Researcher: The target is an ABM domain-containing protein from Actinomycetes: MSYVLRAEWTIGEGHTDTVLKALAELGPLSRREPGNKIYQPYQAPDRPDVIHIFEVYEDESAFQAHIDSDHYQRLVIGTVAPLLVDRQRAVFHTLDL
The starting antibody Fv is: VH: DVQLQESGPSLVKPSQTLSLTCSVTGDSIDKGRWSWIRKFPGNRLEYMGYVFHKRRTNYNPSLKSRISITRDTSKNQYYLDLNSVTTEDTATYYCANGLGEYWGQGTLVTVSA VL: DIVLTQSPATLSVTPGNSVSLSCRASQSVLGFVHWYQQKSHESPRLLIKATRFLESGIPSRFSGSGSGTDFTLSINSVETEDFGMYFCQQFFDLPYTFGGGTKLEIK

In silico complex, binder last:
Amino acid sequence: MSYVLRAEWTIGEGHTDTVLKALAELGPLSRREPGNKIYQPYQAPDRPDVIHIFEVYEDESAFQAHIDSDHYQRLVIGTVAPLLVDRQRAVFHTLDL
Amino acid sequence: DVQLQESGPSLVKPSQTLSLTCSVTGDSIDKGRWSWIRKFPGNRLEYMGYVFHKRRTNYNPSLKSRISITRDTSKNQYYLDLNSVTTEDTATYYCANGLGEYWGQGTLVTVSA
Amino acid sequence: DIVLTQSPATLSVTPGNSVSLSCRASQSVLGFVHWYQQKSHESPRLLIKATRFLESGIPSRFSGSGSGTDFTLSINSVETEDFGMYFCQQFFDLPYTFGGGTKLEIK
């Protein structure tokens, strides 16, 4: 059973490129984490200011390691968070099918 | 300069639906997050929910199926409907944009028989 | 729901002195906390976004700090216009929640 995160960031006017640059660094670093299975940001073409992130981790402790990482603290907390006008997340578990 | 203004009844009877309008000037509501927040007697704030791009909504689970937030982009207005009210729904109701950079003045709604 | 506990409930201060207002979360919210001010008979206004980033137009005497579960709003050299209610809000997880508020009043 894997730990699934769906995140959604709505970016303040004029800040989308800054957030995308942060994600360009954050993505590869997150995918190198031992417990990460998937880290995929995406957006709809007609809503570039809304970024979705699909994340899959081995378990909850692997997700905790992600949010405790230097790259998460620097890029998400230190760069992205103050630029967001909205933030949502939801947690799921994979099904044994 | 963005302005939000709430309008609607100040008195609603129990079991009825509370319906409020937020009129927005200085920005378009077809983008961004547009929220309803209420302040109870005793200064407790509750985030009720919001409407977002393309009719996306998110509601506080404590309000369950009683709440509906909708918008009319042609009028630049968005709305709160709260069904089956009780006296515990007496509060000052605010509309707010984005992070809450701009809030309306608030409107007191009293629920009483 | 994530509970935010603000302390003290009331803080009396002489203008010119400095104060710190506490917000404690029932679980880690990392750095996803906003601070709002509401003066008597006014609408709330955003002071600080994402723990430590001042909103445009907010005086530099305001600052924010913290991480995880513990957050602080500091006011250096309180001015008479600063009296009123202060609320923290987490935007880490839905439903977003507010603290109970701290009333800052003249001593």
Where is the site?

Modeller: It spans a helical patch, including target Y72, I77, A81 and P82, and strands carrying E8, T10 and V85 to R89, with R47 in a nearby loop. Numbering is sequential along each chain. Binder residues are marked VH or VL, and the rest are the target's. Every structure and binding effect here is computed, not measured.

Researcher: With the start as baseline, would you expect VH H to D at position 53 and VL F to Y at position 32 to destabilise the complex?

Modeller: No, it is predicted to be stabilised, and this becomes the baseline. VL Y32, in CDR-L1, keeps the ring's packing on I77, A81 and R87 and adds a hydrogen bond to Y72. VH 53 loses its contact with R47. The new hydroxyl plausibly helps, though neither edit is tested alone.

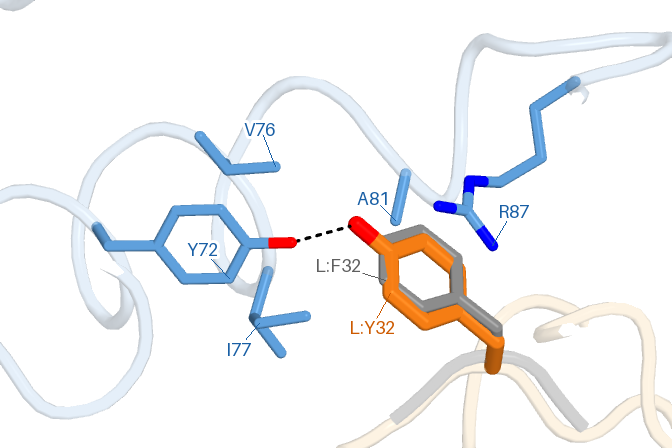
VL F to Y at position 32 near Y72, I77, A81 and R87, with the old side chain gray, the new orange and the target's residues blue. The close-ups each come from a single predicted structure, whose polar contacts are dashed; some don't hold up in repeat predictions, and the text doesn't count them.

Researcher: Do VH D to S at position 30, VH L to F at 99 and VL F to G at 92 reduce affinity?

Modeller: Yes, predicted affinity falls sharply, with no reliable pose. In the baseline, VH L99 and VL F92 make backbone hydrogen bonds to V85 and R87. Extra bulk at one and glycine's flexibility at the other may unsettle that hold.

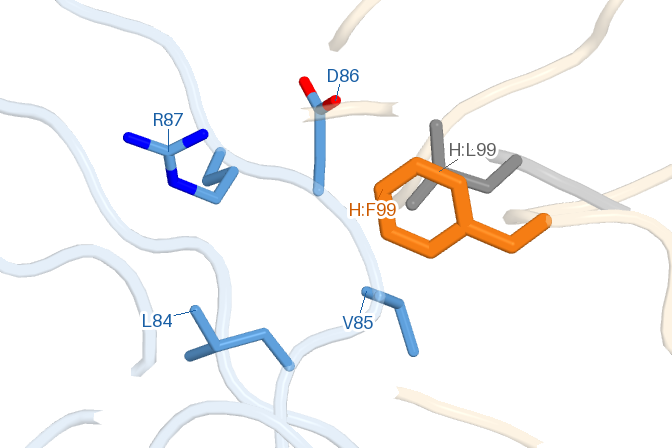
VH L to F at position 99 near V85 and D86.

Researcher: What happens with VH R to Y at position 33, VL Y to T at 32 and VL F to V at 92?

Modeller: Predicted binding gets much weaker, and the placement is uncertain. Tyrosine cannot replace the salt bridges from VH R33 to E8 and D86, and threonine probably cannot cover the helical patch as VL Y32 does.

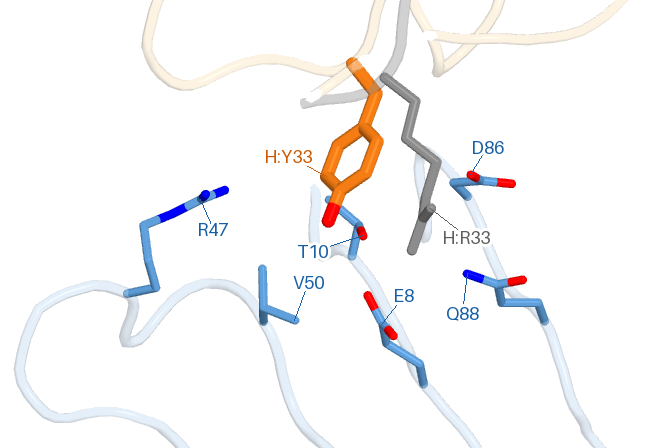
VH R to Y at position 33, overlaid on the earlier pose, near E8 and D86.

Researcher: Claim: VH F to H at position 52, VH L to W at 99 and VL F to V at 53 make a better binder. Agree?

Modeller: Disagree; it's predicted to be about equal, so the baseline stays. VH H52 trades packing on V50 for contact with D86 and a hydrogen bond to T10. VH W99 bonds to the L84 backbone instead of V85's, so bulk can fit here. VL V53 keeps P82 but loses G78. Gains and losses may cancel.

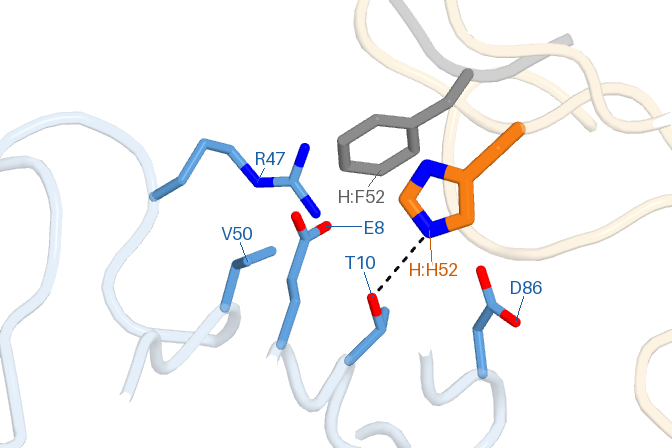
VH F to H at position 52 near T10, V50 and D86.

Researcher: Would VH K to S at position 31, VH G to H at 32 and VL L to E at 30 destabilise the complex?

Modeller: No, it is likely stabilised, giving a new baseline. VH H32 hydrogen-bonds to E13, which VH S31 only grazes. VL E30 still packs on I67, while its carboxylate bonds to Y72 and pairs with R89. These polar gains seem to outweigh VL F92 and VL D93 losing R89.

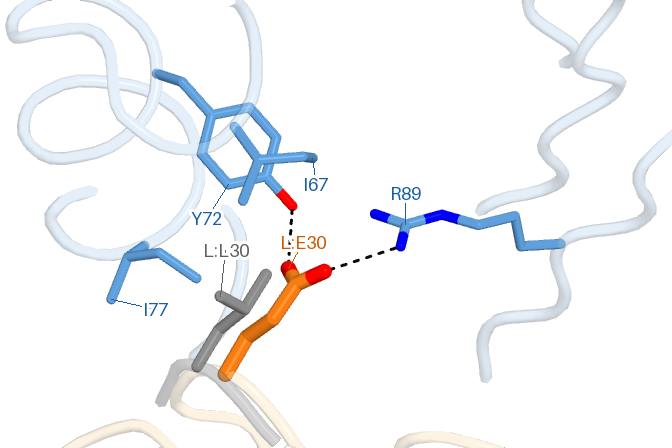
VL L to E at position 30 near I67, Y72 and R89.

Researcher: Do VH D to L at position 53, VH R to F at 56 and VL Y to I at 32 lower affinity?

Modeller: Yes, modelled affinity drops steeply, and no dependable pose emerges. Isoleucine lacks the ring and the hydroxyl with which VL Y32 meets Y72, though the VH edits may also contribute.

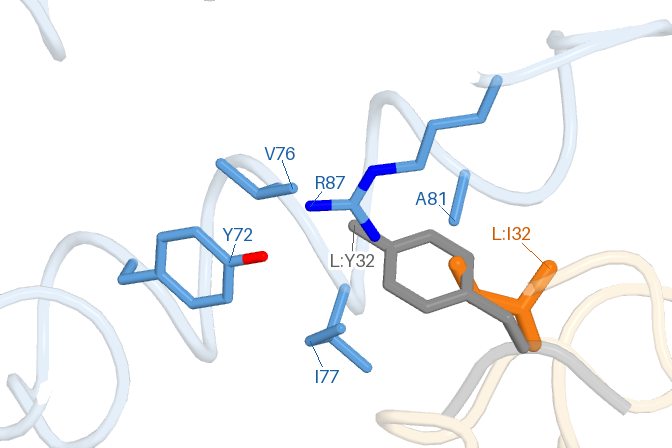
VL Y to I at position 32 near Y72, I77 and A81.

Researcher: What happens with VH K to P at position 54 and VH R to F at 56?

Modeller: Predicted binding gets weaker. Neither new residue holds a target contact, and VH R56 sat near the like-charged R47, so the contacts don't explain the loss. Proline might distort CDR-H2.

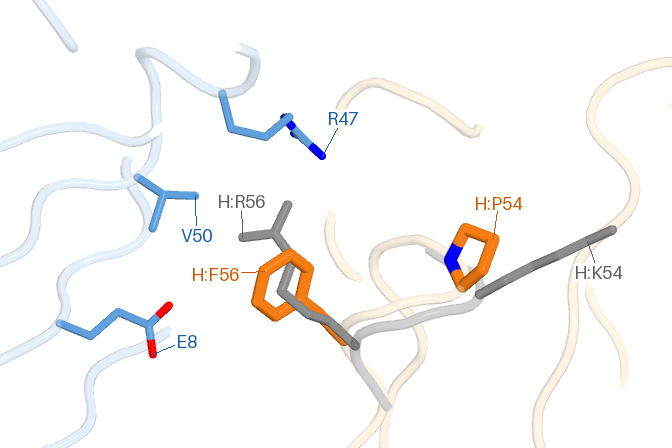
VH K to P at position 54 and R to F at 56 near E8 and R47.

Researcher: Claim: VH R to Y at position 56, VH G to F at 98 and VL F to M at 53 improve binding. Agree?

Modeller: Disagree; it's predicted to bind far worse, with no trustworthy pose. VH G98 lies just beside V85, where a ring may not fit, and VL 53 gives up the ring that covers G78 and P82.

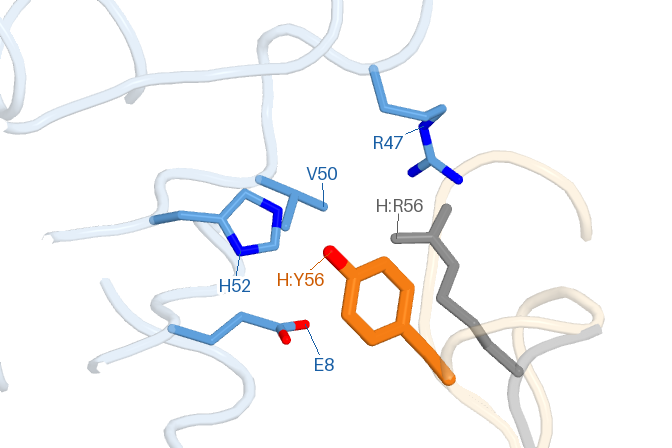
VH R to Y at position 56, overlaid on the earlier pose, near E8 and R47.

Researcher: Would VL Y to D at position 32, F to H at 53 and D to Q at 93 destabilise the complex?

Modeller: Yes, it is likely badly destabilised, and its arrangement is unresolved. VL D93 only brushes R87, but the other edits put polar groups where rings meet I77, A81 and P82. Burying aspartate there is probably costly.

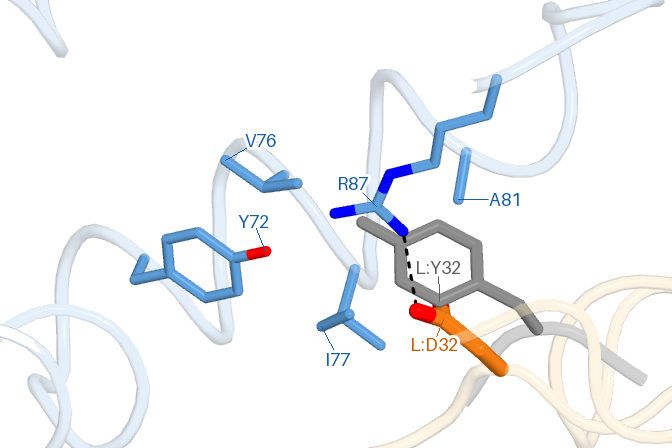
VL Y to D at position 32 near Y72, I77 and A81.

Researcher: Do VH F to Y at position 52, VL F to A at 91 and VL Y to S at 96 reduce affinity?

Modeller: Yes, predicted affinity decreases greatly. VH Y52 gains hydrogen bonds to R47 and D49. However, VL A91 hardly reaches R87, VL S96 loses the bonds to D86 and the R87 backbone, and VL Y32 loses its bond to Y72. Shrinking two CDR-L3 rings probably loosens the grip.

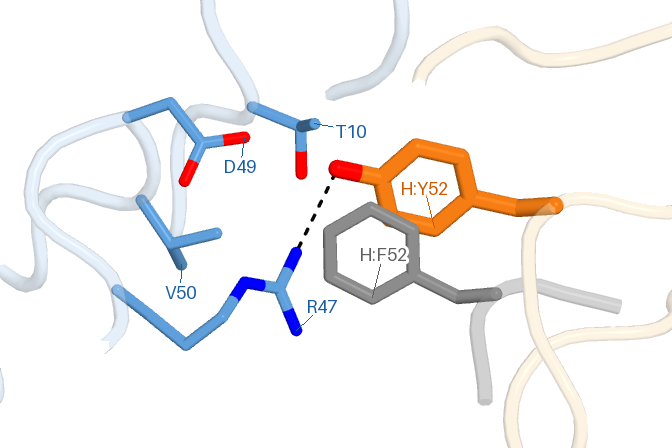
VH F to Y at position 52 near T10, R47 and D49.

Researcher: What happens with VH F to I at position 52, VL R to G at 52 and VL F to Y at 92?

Modeller: Predicted binding improves, and this becomes the baseline. VH I52 keeps T10 and swaps R47 for D86. VH R55 now engages E8 and T10, and VH R56 pairs with D86, perhaps because isoleucine leaves them room. VL Y92 keeps the backbone bond to R87, although VL Y96 loses its own. VL 52 gives up only a faint touch on G78.

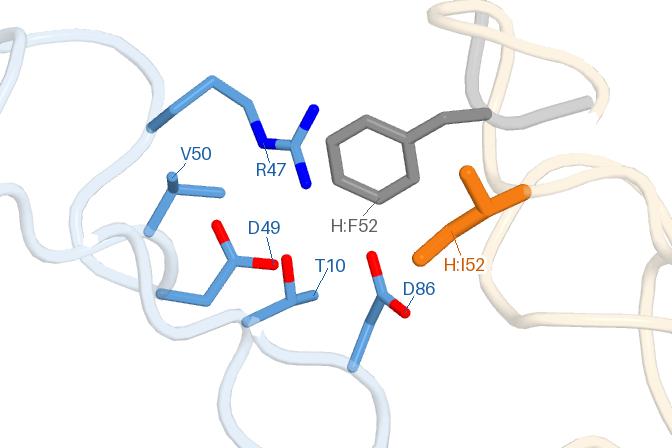
VH F to I at position 52 near T10, R47 and D86.

Researcher: Claim: VL K to M at position 49 and A to L at 50 make a better binder. Agree?

Modeller: Disagree; modelled binding is far worse, without a credible pose. Methionine cannot make the hydrogen bond from framework VL K49 to the P82 backbone, and leucine may crowd the spot where VL A50 meets A81 and P82.

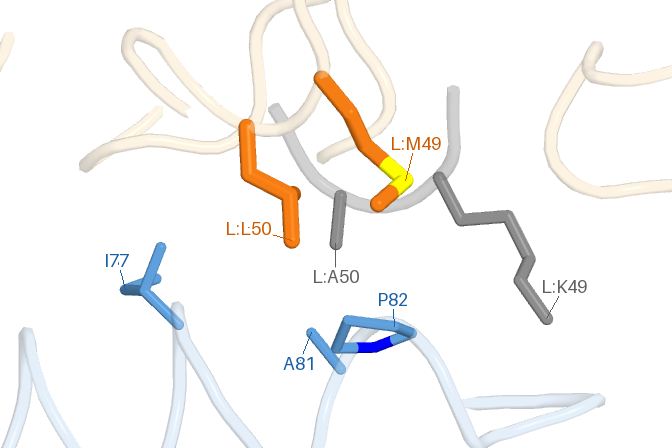
VL K to M at position 49 and A to L at 50 near A81 and P82.

Researcher: Would VH R to L at position 56 and VL F to K at 91 destabilise the complex?

Modeller: Yes, it is likely strongly destabilised. VH 56 loses salt bridges to E8 and D86, and VH R55 also lets go of E8. VL K91 loses both packing and a backbone bond at R87, whose positive charge may repel it.

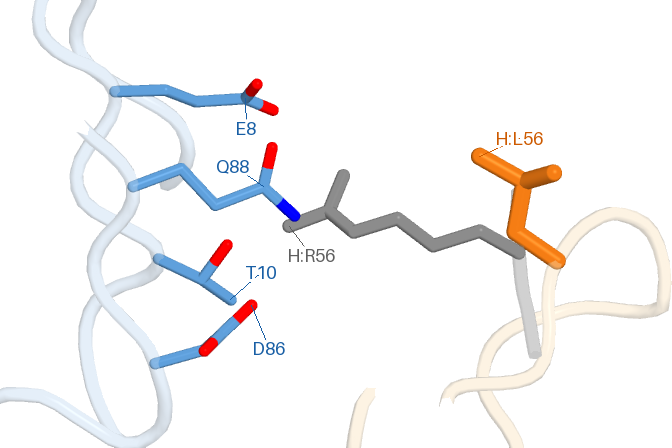
VH R to L at position 56 near E8, D86 and Q88.

Researcher: Do VL T to I at position 51, Y to F at 92 and Y to R at 96 reduce affinity?

Modeller: Yes, computed affinity falls a long way. VL 51 still only grazes I77, and VL F92 keeps its bond to R87. VL R96 bonds to the V85 backbone, while VH R33 loses that bond and its salt bridge to D86. The new arginine may displace it.

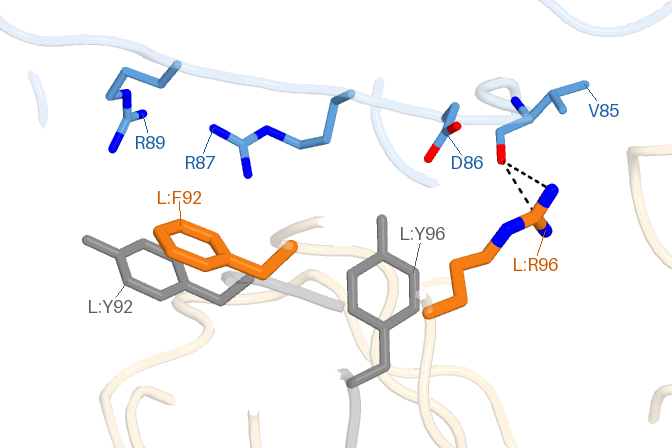
VL Y to F at position 92 and Y to R at 96 near V85, D86 and R87.

Researcher: What happens with VH I to N at position 52 and D to A at 53?

Modeller: Predicted binding gets much weaker. VH N52 loses the packing on T10 and D86, VH A53 cannot keep the salt bridge that aspartate now makes with R47, and VH R55 releases E8 and T10. These CDR-H2 contacts seem interdependent.

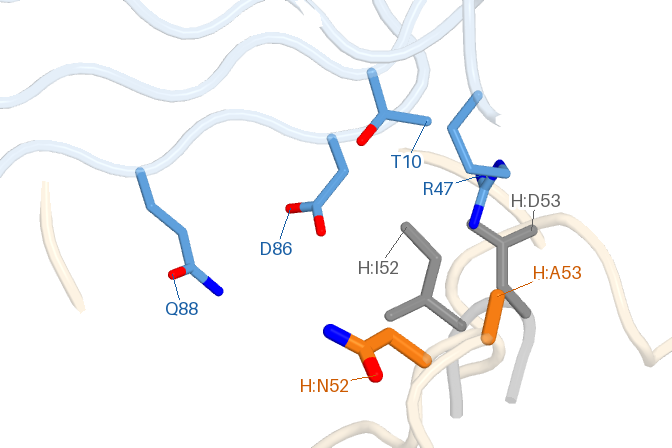
VH I to N at position 52 and D to A at 53 near T10, R47 and D86.

Researcher: Which design is best overall?

Modeller: The baseline carrying VH S31, H32, I52 and D53 with VL E30, Y32, G52 and Y92. It is predicted to bind far better than the start, with a confidently modelled interface: VH: DVQLQESGPSLVKPSQTLSLTCSVTGDSIDSHRWSWIRKFPGNRLEYMGYVIDKRRTNYNPSLKSRISITRDTSKNQYYLDLNSVTTEDTATYYCANGLGEYWGQGTLVTVSA VL: DIVLTQSPATLSVTPGNSVSLSCRASQSVEGYVHWYQQKSHESPRLLIKATGFLESGIPSRFSGSGSGTDFTLSINSVETEDFGMYFCQQFYDLPYTFGGGTKLEIK

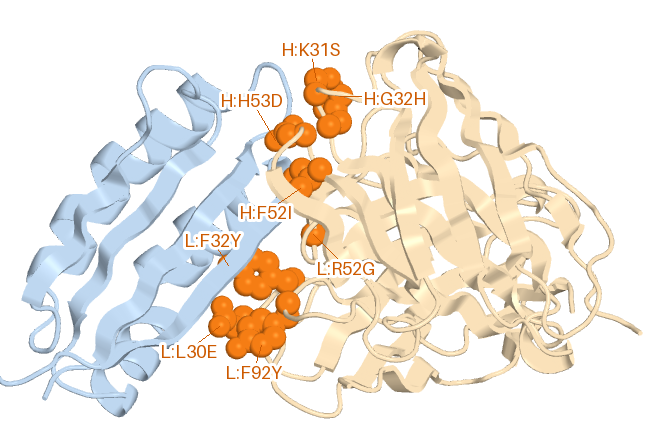
The final complex, with the target pale blue, the binder pale orange and changed side chains as orange spheres.

Researcher: What does this target want from a binder?

Modeller: The predictions favor arginines at VH 33, 55 and 56 facing D86 and E8, with nonpolar VH I52 on T10. They favor acids at VH 53 for R47 and VL 30 for R89. The helical patch suits tyrosine at VL 32, lysine at VL 49 and a small residue at VL 50, while aromatic VL 91 and 92 hold R87 through backbone bonds.

They disfavor removing the ring at VL 32, replacing VH R33 or R56, crowding P82, and shrinking or adding positive charge to VL 91 and 96. Since the edits come in groups, each preference is an inference.